# Antibody recognition of a Cellvibrio DUF413 protein

The target was a DUF413 domain-containing protein from Cellvibrio: MLPREHYLKQTFQDAVNFPEGFEKGGLSDIQARLVRKHGALINAITQEEVSDPTTDDLHILKVVANQSVPKSPIEQAWIKYLSIVKARQAAAPAKVSKPKAPKTKAAEPAAAETAAKTVKKTKKTEAS

The starting antibody Fv, with heavy (HC) and light (LC) chains each numbered sequentially, was: VH: QVQLQESGPGLVKPSQTLSLTCSFSGFSLSEILVNVGWIRQPSGKGLEWLAYITYTDKIYYNPSLKSRLTISKDTSKNQVSLKITSVTAADTAVYFCARIYISQLGYWGQGTLVTVSS VL: DIQMTQSTSSLSASVGDRVTITCRASQRVGVYLAWYQQKPGKAVKLLIYYTNNLQSGVPSRFSGSGSGTDYTLTISSLQQEDFATYFCQQRYGRPWTFGQGTKLEIK

Backbone model:
């Protein structure tokens, strides 16, 4: 477990789903800035790796689960990001007949890549 | 309706491998943020978390059992499996699978009893 | 590993009583505390997640509170169907650990 401040210092990226950056991938300039700034924290919250989440942080979980509507620009930007990722995953499998590393992180958004790095840094059960 | 159902051998001899399968209906293992875990309960005792596998195929084991555990996921069959090698009488328990969705263990199977006896 | 201690293994009460079940963590677990209900022959039921959030479909007589290391589950007016074993669980650190359980019995 690491504090939320640790994750807010990280810039969120998703080179797999947004190889030319978030703006060219369909996020507005404001949405792209919010996703870069907050995406590492949101990803860590969904993986239960944040030691001191706020009430607003935990509300994101309800929004992602379709149990609450987005109430902040951060939540709206994140839902837009996820919708694009989901649409690209649904469209991509038929065109990658010879992927270079099919079992790596290619099928997951940068959230999964960032989560993997974060999980390794914050994993308590193993030094792996 | 979300349902989980464990399937296991019932009886296993000491030193053998215990194999369990969890079958799901009402959701897909390919959905984002859907994770699956295994928990066991020896008779009259507390609950012990064993393992879970994430929607990104990351695997976490209980360190006390890590060397004997293998969890796997088959999204085409909508199933998760757990193997425990080199079993002893201490592995006699009811085994549960559970869905972890958005950090909530909200759906558990009914459990399957496994007895380790010669 | 984070140990979760439910100091009372068995508690007797009558229908209508206010019941409090306690849980202590060996270190801080913050909001990452859940409560479960287990009845013989039935699937385990999530009651409370993130310390004080009531799971959908759980009666409002159940509530959770606490912070740091000390947590409680409260049943404001005990009903016949509430006789069960109650477990706390922490999800702050792996391995995710459960309390030993508190069996709530009819007096």
């Amino acid at each position: 477990m690491l504090p939320r401040e640790h994750y807010l210092k990280q810039t969120f990226q998703d080179a797999v789903n947004f190889p030319e950056g978030f703006e060219k991938g369909g996020l507005s300039d404001i949405q792209a800035r919010l996703v870069r700034k907050h995406g590492a924290l949101i990803n860590a919250i969904t993986q239960e790796e944040v030691s001191d989440p706020t009430t607003d942080d935990l509300h994101i979980l309800k929004v992602v689960a379709n149990q609450s509507v987005p109430k902040s620009p951060i939540e709206q930007a994140w839902i837009k990001y996820l919708s694009i990722v989901k649409a690209r995953q649904a469209a991509a499998p038929a065109k990658v007949s010879k992927p270079k590393a099919p079992k790596t992180k290619a099928a997951e958004p940068a959230a999964a890549e960032t989560a993997a790095k974060t999980v390794k840094k914050t994993k308590k059960t193993e030094a792996s | 309706q979300v349902q989980l159902q464990e399937s296991g051998p019932g009886l296993v001899k000491p030193s053998q491998t215990l194999s369990l399968t969890c079958s799901f209906s009402g959701f897909s293992l390919s959905e984002i943020l859907v994770n699956v875990g295994w928990i066991r309960q020896p008779s009259g005792k507390g609950l012990e978390w064993l393992a879970y596998i994430t929607y990104t195929d990351k695997i976490y084991y209980n360190p006390s059992l890590k060397s004997r555990l293998t969890i796997s996921k088959d999204t085409s069959k909508n199933q998760v499996s757990l193997k425990i090698t080199s079993v002893t009488a201490a592995d006699t328990a009811v085994y549960f699978c559970a869905r972890i969705y958005i950090s909530q263990l909200g759906y558990w199977g009914q459990g399957t009893l496994v007895t380790v006896s010669s | 590993d984070i140990q979760m201690t439910q100091s009372t293994s068995s508690l007797s009460a009558s229908v209508g009583d206010r019941v409090t079940i306690t849980c202590r963590a060996s270190q801080r677990v913050g909001v990452y505390l859940a409560w479960y209900q287990q009845k013989p022959g039935k699937a385990v039921k999530l009651l409370i997640y993130y310390t004080n959030n009531l799971q959908s479909g759980v009666p409002s007589r159940f509530s959770g509170s606490g912070s740091g290391t000390d947590y409680t589950l409260t049943i404001s007016s005990l009903q016949q169907e509430d006789f069960a074993t109650y477990f706390c669980q922490q999800r702050y650190g792996r391995p995710w650990t459960f309390g030993q359980g508190t069996k709530l019995e009819i007096k």

All structures and outcomes were computed predictions, untested by experiment.

## The HC33 site and the Glu48 region

The first design carried HC Leu33→Tyr in CDR-H1, where leucine rested against target Thr46 and Val64. Predicted binding improved, making this the current lead. Tyrosine kept both contacts, reached target Leu82 and hydrogen-bonded to Trp78, suggesting that this helical surface suited a longer side chain with a polar tip. In the shifted pose, LC Asn53 also bonded to target Lys62.

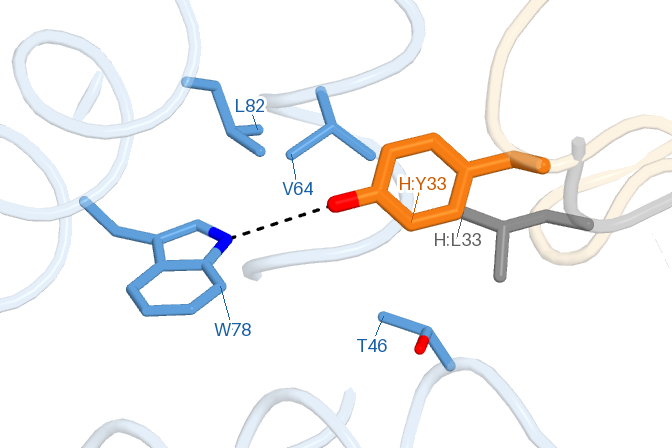
HC Leu33→Tyr, with the old side chain gray, the new one orange, and target Thr46, Val64, Trp78 and Leu82 blue. Only one of the repeated predictions is pictured each time, with dashes for its possible hydrogen bonds; the text goes by what most predictions agree on, which may be fewer bonds.

HC Tyr61→Phe, at a site without steady target contact, was paired with LC Arg91→Pro, which replaced the salt-bridge partner of target Glu48. The modelled interaction became much weaker. Proline only grazed Glu48, and LC Tyr32 lost some packing. Removing the charge pair was the likeliest cause, although neither edit was tested alone.

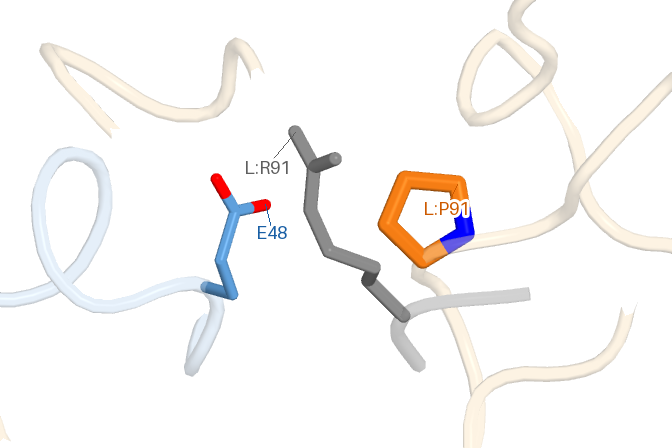
LC Arg91→Pro beside target Glu48.

## CDR-H3 and the facing helices

The next design combined HC Ser103→Pro with LC Tyr92→Ile. The serine had brushed target Leu61, while the tyrosine lay against Met1 and Ser51. The pair came out behind in the prediction. Proline engaged target Leu61 and Gln67, but isoleucine retained only Met1. Either a stiffened loop or the lost ring could have outweighed the new contacts.

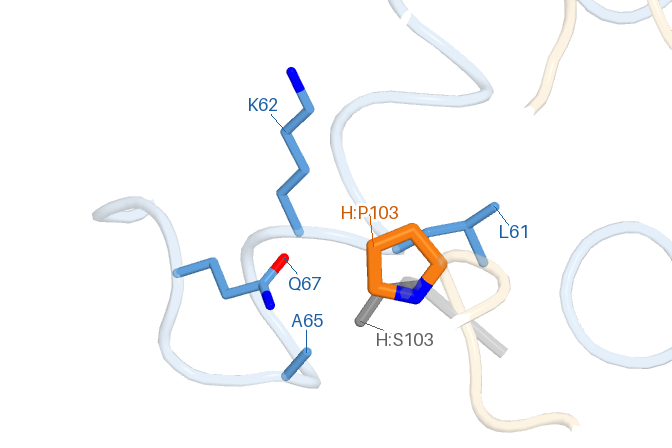
HC Ser103→Pro with target Leu61, Lys62, Ala65 and Gln67.

HC Ser103→Ala trimmed the same serine near target Leu61, alongside HC Val36→Ala at a position with no lasting contact. Together they were expected to enhance affinity, and both entered the current lead. HC Ala103 settled against target Glu48, HC Ile32 reached Leu82, and HC Tyr33 added a hydrogen bond to Asn43, while some other contacts lapsed. Smaller side chains may have let the antibody seat better, but their separate roles were unresolved.

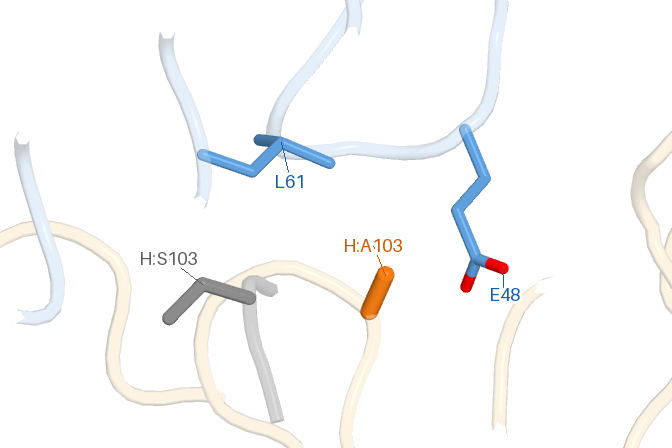
HC Ser103→Ala near target Glu48 and Leu61, with the old binder overlaid on the new pose.

HC Ala103→Tyr then enlarged the residue against target Glu48, and LC Arg94→Ser shortened one that skimmed Gln47. Predicted binding was sharply reduced. The tyrosine spread across target Thr46, Gln47 and Glu48, the serine made no steady contact, and CDR-H1 lost its hydrogen bonds to Asn43 and Gln47. Bulk at HC103 plausibly displaced that loop, though the LC edit may have contributed.

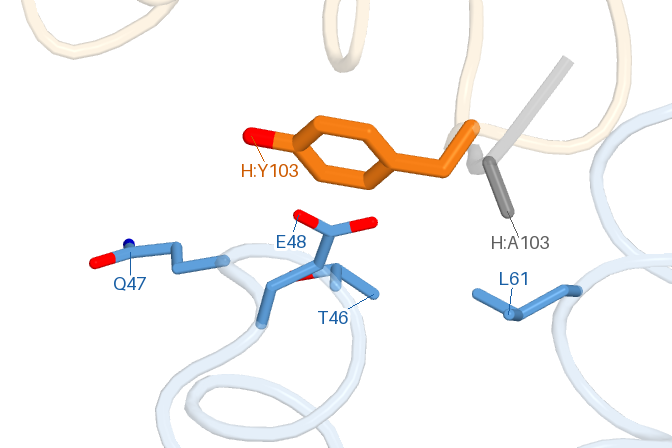
HC Ala103→Tyr with target Thr46, Gln47, Glu48 and Leu61.

HC Leu105→Ile altered a CDR-H3 residue that had no stable contact with the target. The edit was predicted to be harmful. Isoleucine made none either, yet HC Tyr33 let go of target Asn43 and HC Ile102 of Thr46. Branching closer to the backbone may have reshaped the loop, an indirect effect.

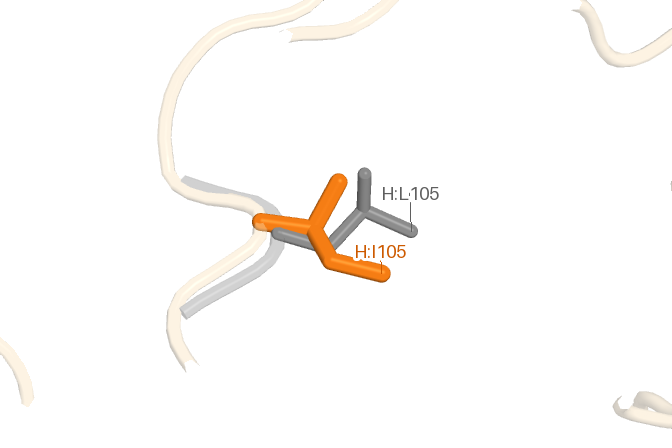
HC Leu105→Ile, with the old binder overlaid on the new pose and no target residue near enough to draw.

HC Ile102→Leu came with LC Tyr50→Leu. The isoleucine sat among target Thr46, Leu61, Val64 and Ala65, and the CDR-L2 tyrosine covered Glu48, Leu58 and Leu61. The modelled interaction grew stronger, and the current lead took both edits. HC Leu102 kept the same partners, LC Leu50 met its own only lightly, and LC Tyr32 regained packing against target Val50. A better fit to the largely nonpolar patch was possible, but the contacts did not clearly explain the gain.

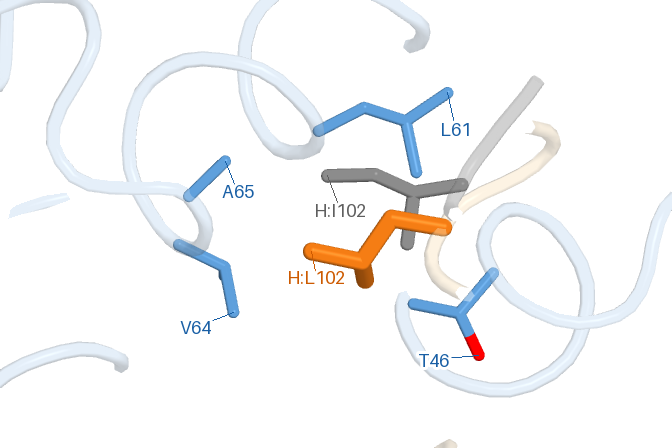
HC Ile102→Leu among target Thr46, Leu61, Val64 and Ala65.

## CDR-L1 and the interface rim

LC Tyr32→Asn replaced a ring that lay against target Met1, Glu48, Val50 and Pro53 and hydrogen-bonded to the Val50 backbone. This design fell far behind in the prediction. Asparagine kept just a glancing contact with Pro53, and the HC hydrogen bonds rearranged. A short polar group apparently could not cover this loop surface.

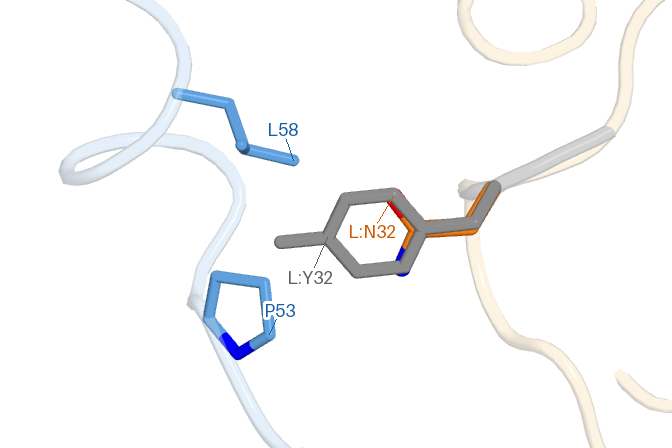
LC Tyr32→Asn near target Pro53 and Leu58, with the old binder overlaid on the new pose.

In CDR-H2, HC Tyr60→Val removed a ring that only just reached target Glu49. Predicted binding was essentially unchanged, and the current lead stood. Valine had no steady partner, so the original contact probably mattered little.

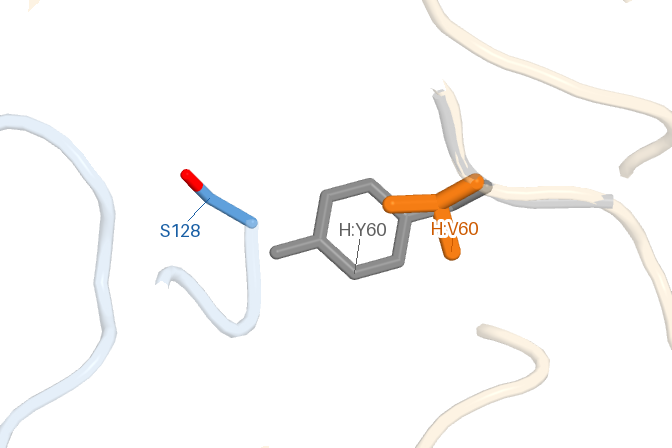
HC Tyr60→Val and target Ser128, with the old binder overlaid on the new pose.

LC Tyr49→Phe took the hydroxyl from a framework residue in faint contact with target Lys62 and Gln67. It was predicted to be harmless but was not adopted. Those contacts faded and the antibody took a different pose, which made them look dispensable but complicated the comparison.

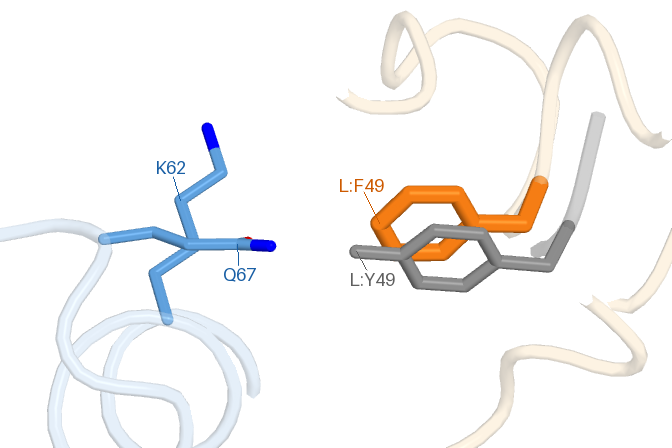
LC Tyr49→Phe with target Lys62 and Gln67.

## The helical face and the Val50 loop

HC Leu102→Trp changed the residue nestled among target Thr46, Leu61, Val64 and Ala65. It was expected to reduce affinity greatly. Tryptophan held only Thr46, suggesting that a site accommodating leucine or isoleucine had too little room for an indole.

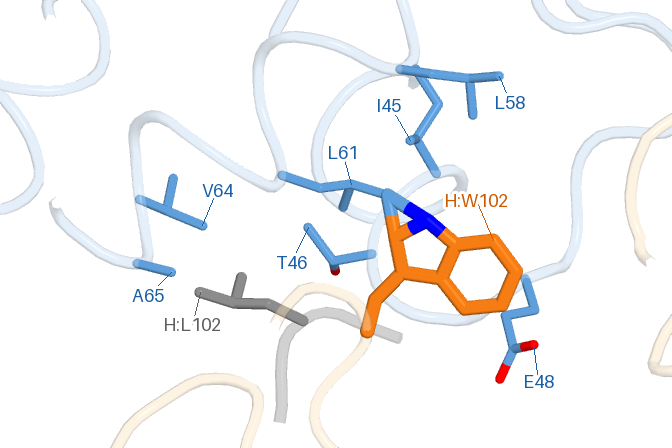
HC Leu102→Trp with target Thr46, Leu61, Val64, Ala65 and their neighbours.

LC Val31→Tyr and LC Tyr32→Gly moved the aromatic ring one place along CDR-L1. The valine had grazed target Pro53 and Leu58, while the tyrosine covered Met1 and the Val50 loop. A much weaker modelled interaction resulted. LC Tyr31 met target Glu48, Pro53 and Leu58 and took over the Val50 backbone bond, but did not reach Met1, and glycine made no steady contact. The ring's exact placement probably mattered, and glycine may also have loosened CDR-L1.

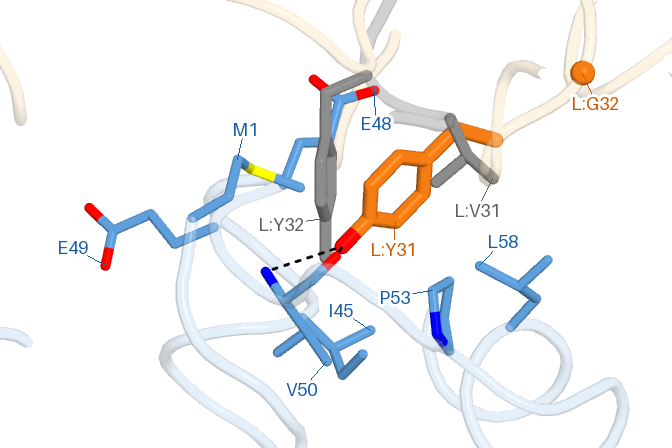
LC Val31→Tyr and LC Tyr32→Gly with target residues including Met1, Glu48, Val50, Pro53 and Leu58.

HC Tyr33→Asn was joined by HC Tyr61→Gln, which lay outside the steady contacts. HC Tyr33 had bonded to target Asn43 and Trp78 and leaned on Thr46, Val64 and Leu82. Predicted binding was reduced. Asparagine touched and hydrogen-bonded to Thr46 alone, and glutamine found no partner. Lost reach at HC33 seemed the more likely cause.

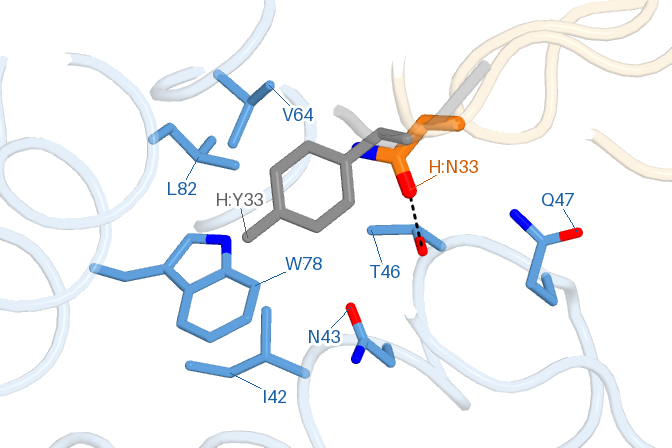
HC Tyr33→Asn with target residues including Asn43, Thr46, Val64, Trp78 and Leu82.

HC Tyr33→Leu replaced that same partner of target Asn43 and Trp78, while HC Ala103→Ile enlarged the residue against Glu48. The combination was predicted to be very harmful. Leucine scarcely met target Val64, and although isoleucine added Leu61, HC Asn35 and HC Tyr55 lost Gln47. This fitted the earlier preference for tyrosine at HC33, perhaps compounded by crowding at HC103.

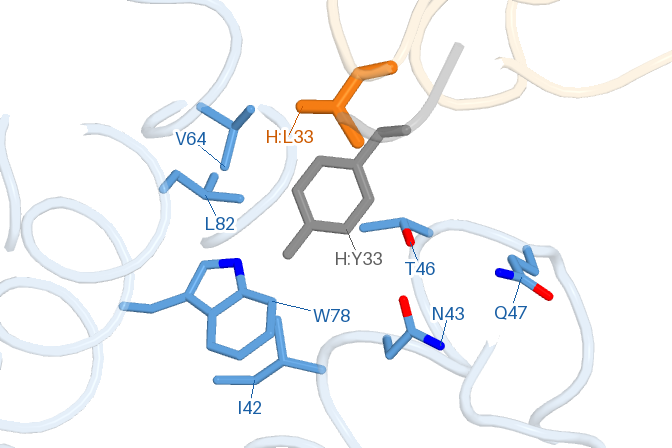
HC Tyr33→Leu with target Asn43, Thr46, Val64, Trp78, Leu82 and nearby residues.

LC Tyr32→Phe removed only the hydroxyl from the ring bonded to the target Val50 backbone. The design came out about level in the prediction, leaving the current lead in place. Phenylalanine lost Val50 but kept Met1, Glu48 and Pro53. Beside the asparagine and glycine designs, this implied that the ring mattered more than its hydrogen bond.

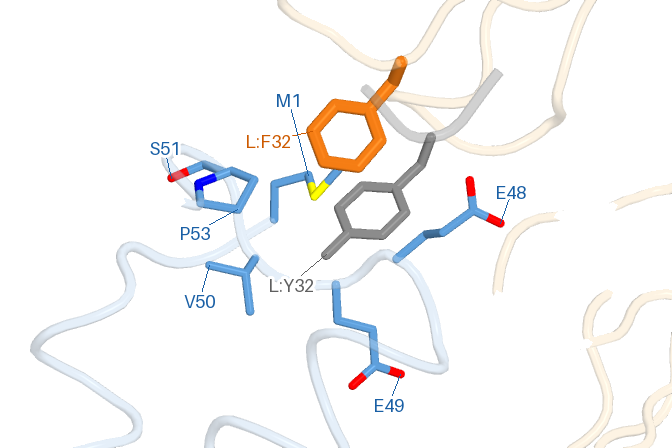
LC Tyr32→Phe with target Met1, Glu48, Glu49, Val50, Ser51 and Pro53.

HC Ala103→Ile, against target Glu48, was also paired with HC Thr56→Ser, at a CDR-H2 site lacking steady contact. The modelled interaction weakened. Isoleucine again added target Leu61 and serine stayed unengaged, while the CDR-H1 bonds to Asn43 and Gln47 disappeared. The same losses had accompanied tyrosine at HC103, pointing to a size limit, although no design isolated that position.

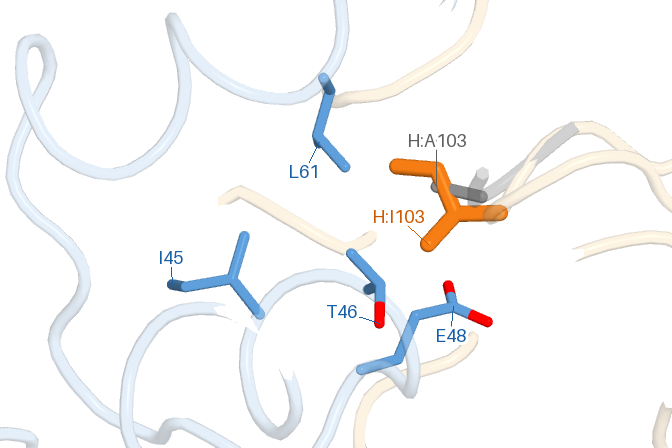
HC Ala103→Ile with target Ile45, Thr46, Glu48 and Leu61.

## The interface as a whole

The best design carried HC Leu33→Tyr, HC Val36→Ala, HC Ile102→Leu, HC Ser103→Ala and LC Tyr50→Leu. Its interface was confidently modelled, and its predicted binding was greatly improved over the start.

Its sequence was: VH: QVQLQESGPGLVKPSQTLSLTCSFSGFSLSEIYVNAGWIRQPSGKGLEWLAYITYTDKIYYNPSLKSRLTISKDTSKNQVSLKITSVTAADTAVYFCARIYLAQLGYWGQGTLVTVSS VL: DIQMTQSTSSLSASVGDRVTITCRASQRVGVYLAWYQQKPGKAVKLLIYLTNNLQSGVPSRFSGSGSGTDYTLTISSLQQEDFATYFCQQRYGRPWTFGQGTKLEIK

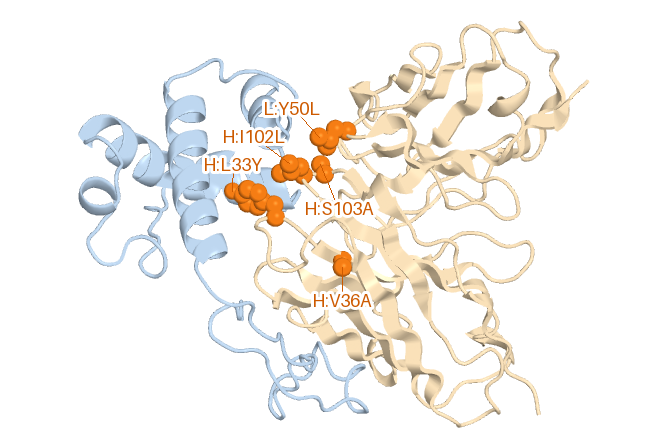
The whole final complex, with the target pale blue, the binder pale orange and side chains changed from the start as orange spheres.

On the target's helices, the predictions favored tyrosine at HC33, spanning Thr46, Val64 and Leu82 while bonding to Asn43 and Trp78, and a medium aliphatic residue such as leucine at HC102, against Leu61, Val64 and Ala65. On the target's loop, they favored an aromatic ring at LC32, either tyrosine or phenylalanine. Paired edits suggested, less firmly, that target Glu48 was best met by a positive charge at LC91 and a small residue such as alanine at HC103.

The predictions disfavored tryptophan at HC102, small residues at LC32, shorter side chains at HC33, isoleucine at HC105 and, probably, bulk at HC103 or proline there or at LC91. Rim positions HC60 and LC49 tolerated the edits tried. Designs that added local contacts but gave up the CDR-H1 hydrogen bonds to target Asn43 and Gln47 were consistently predicted to bind less well.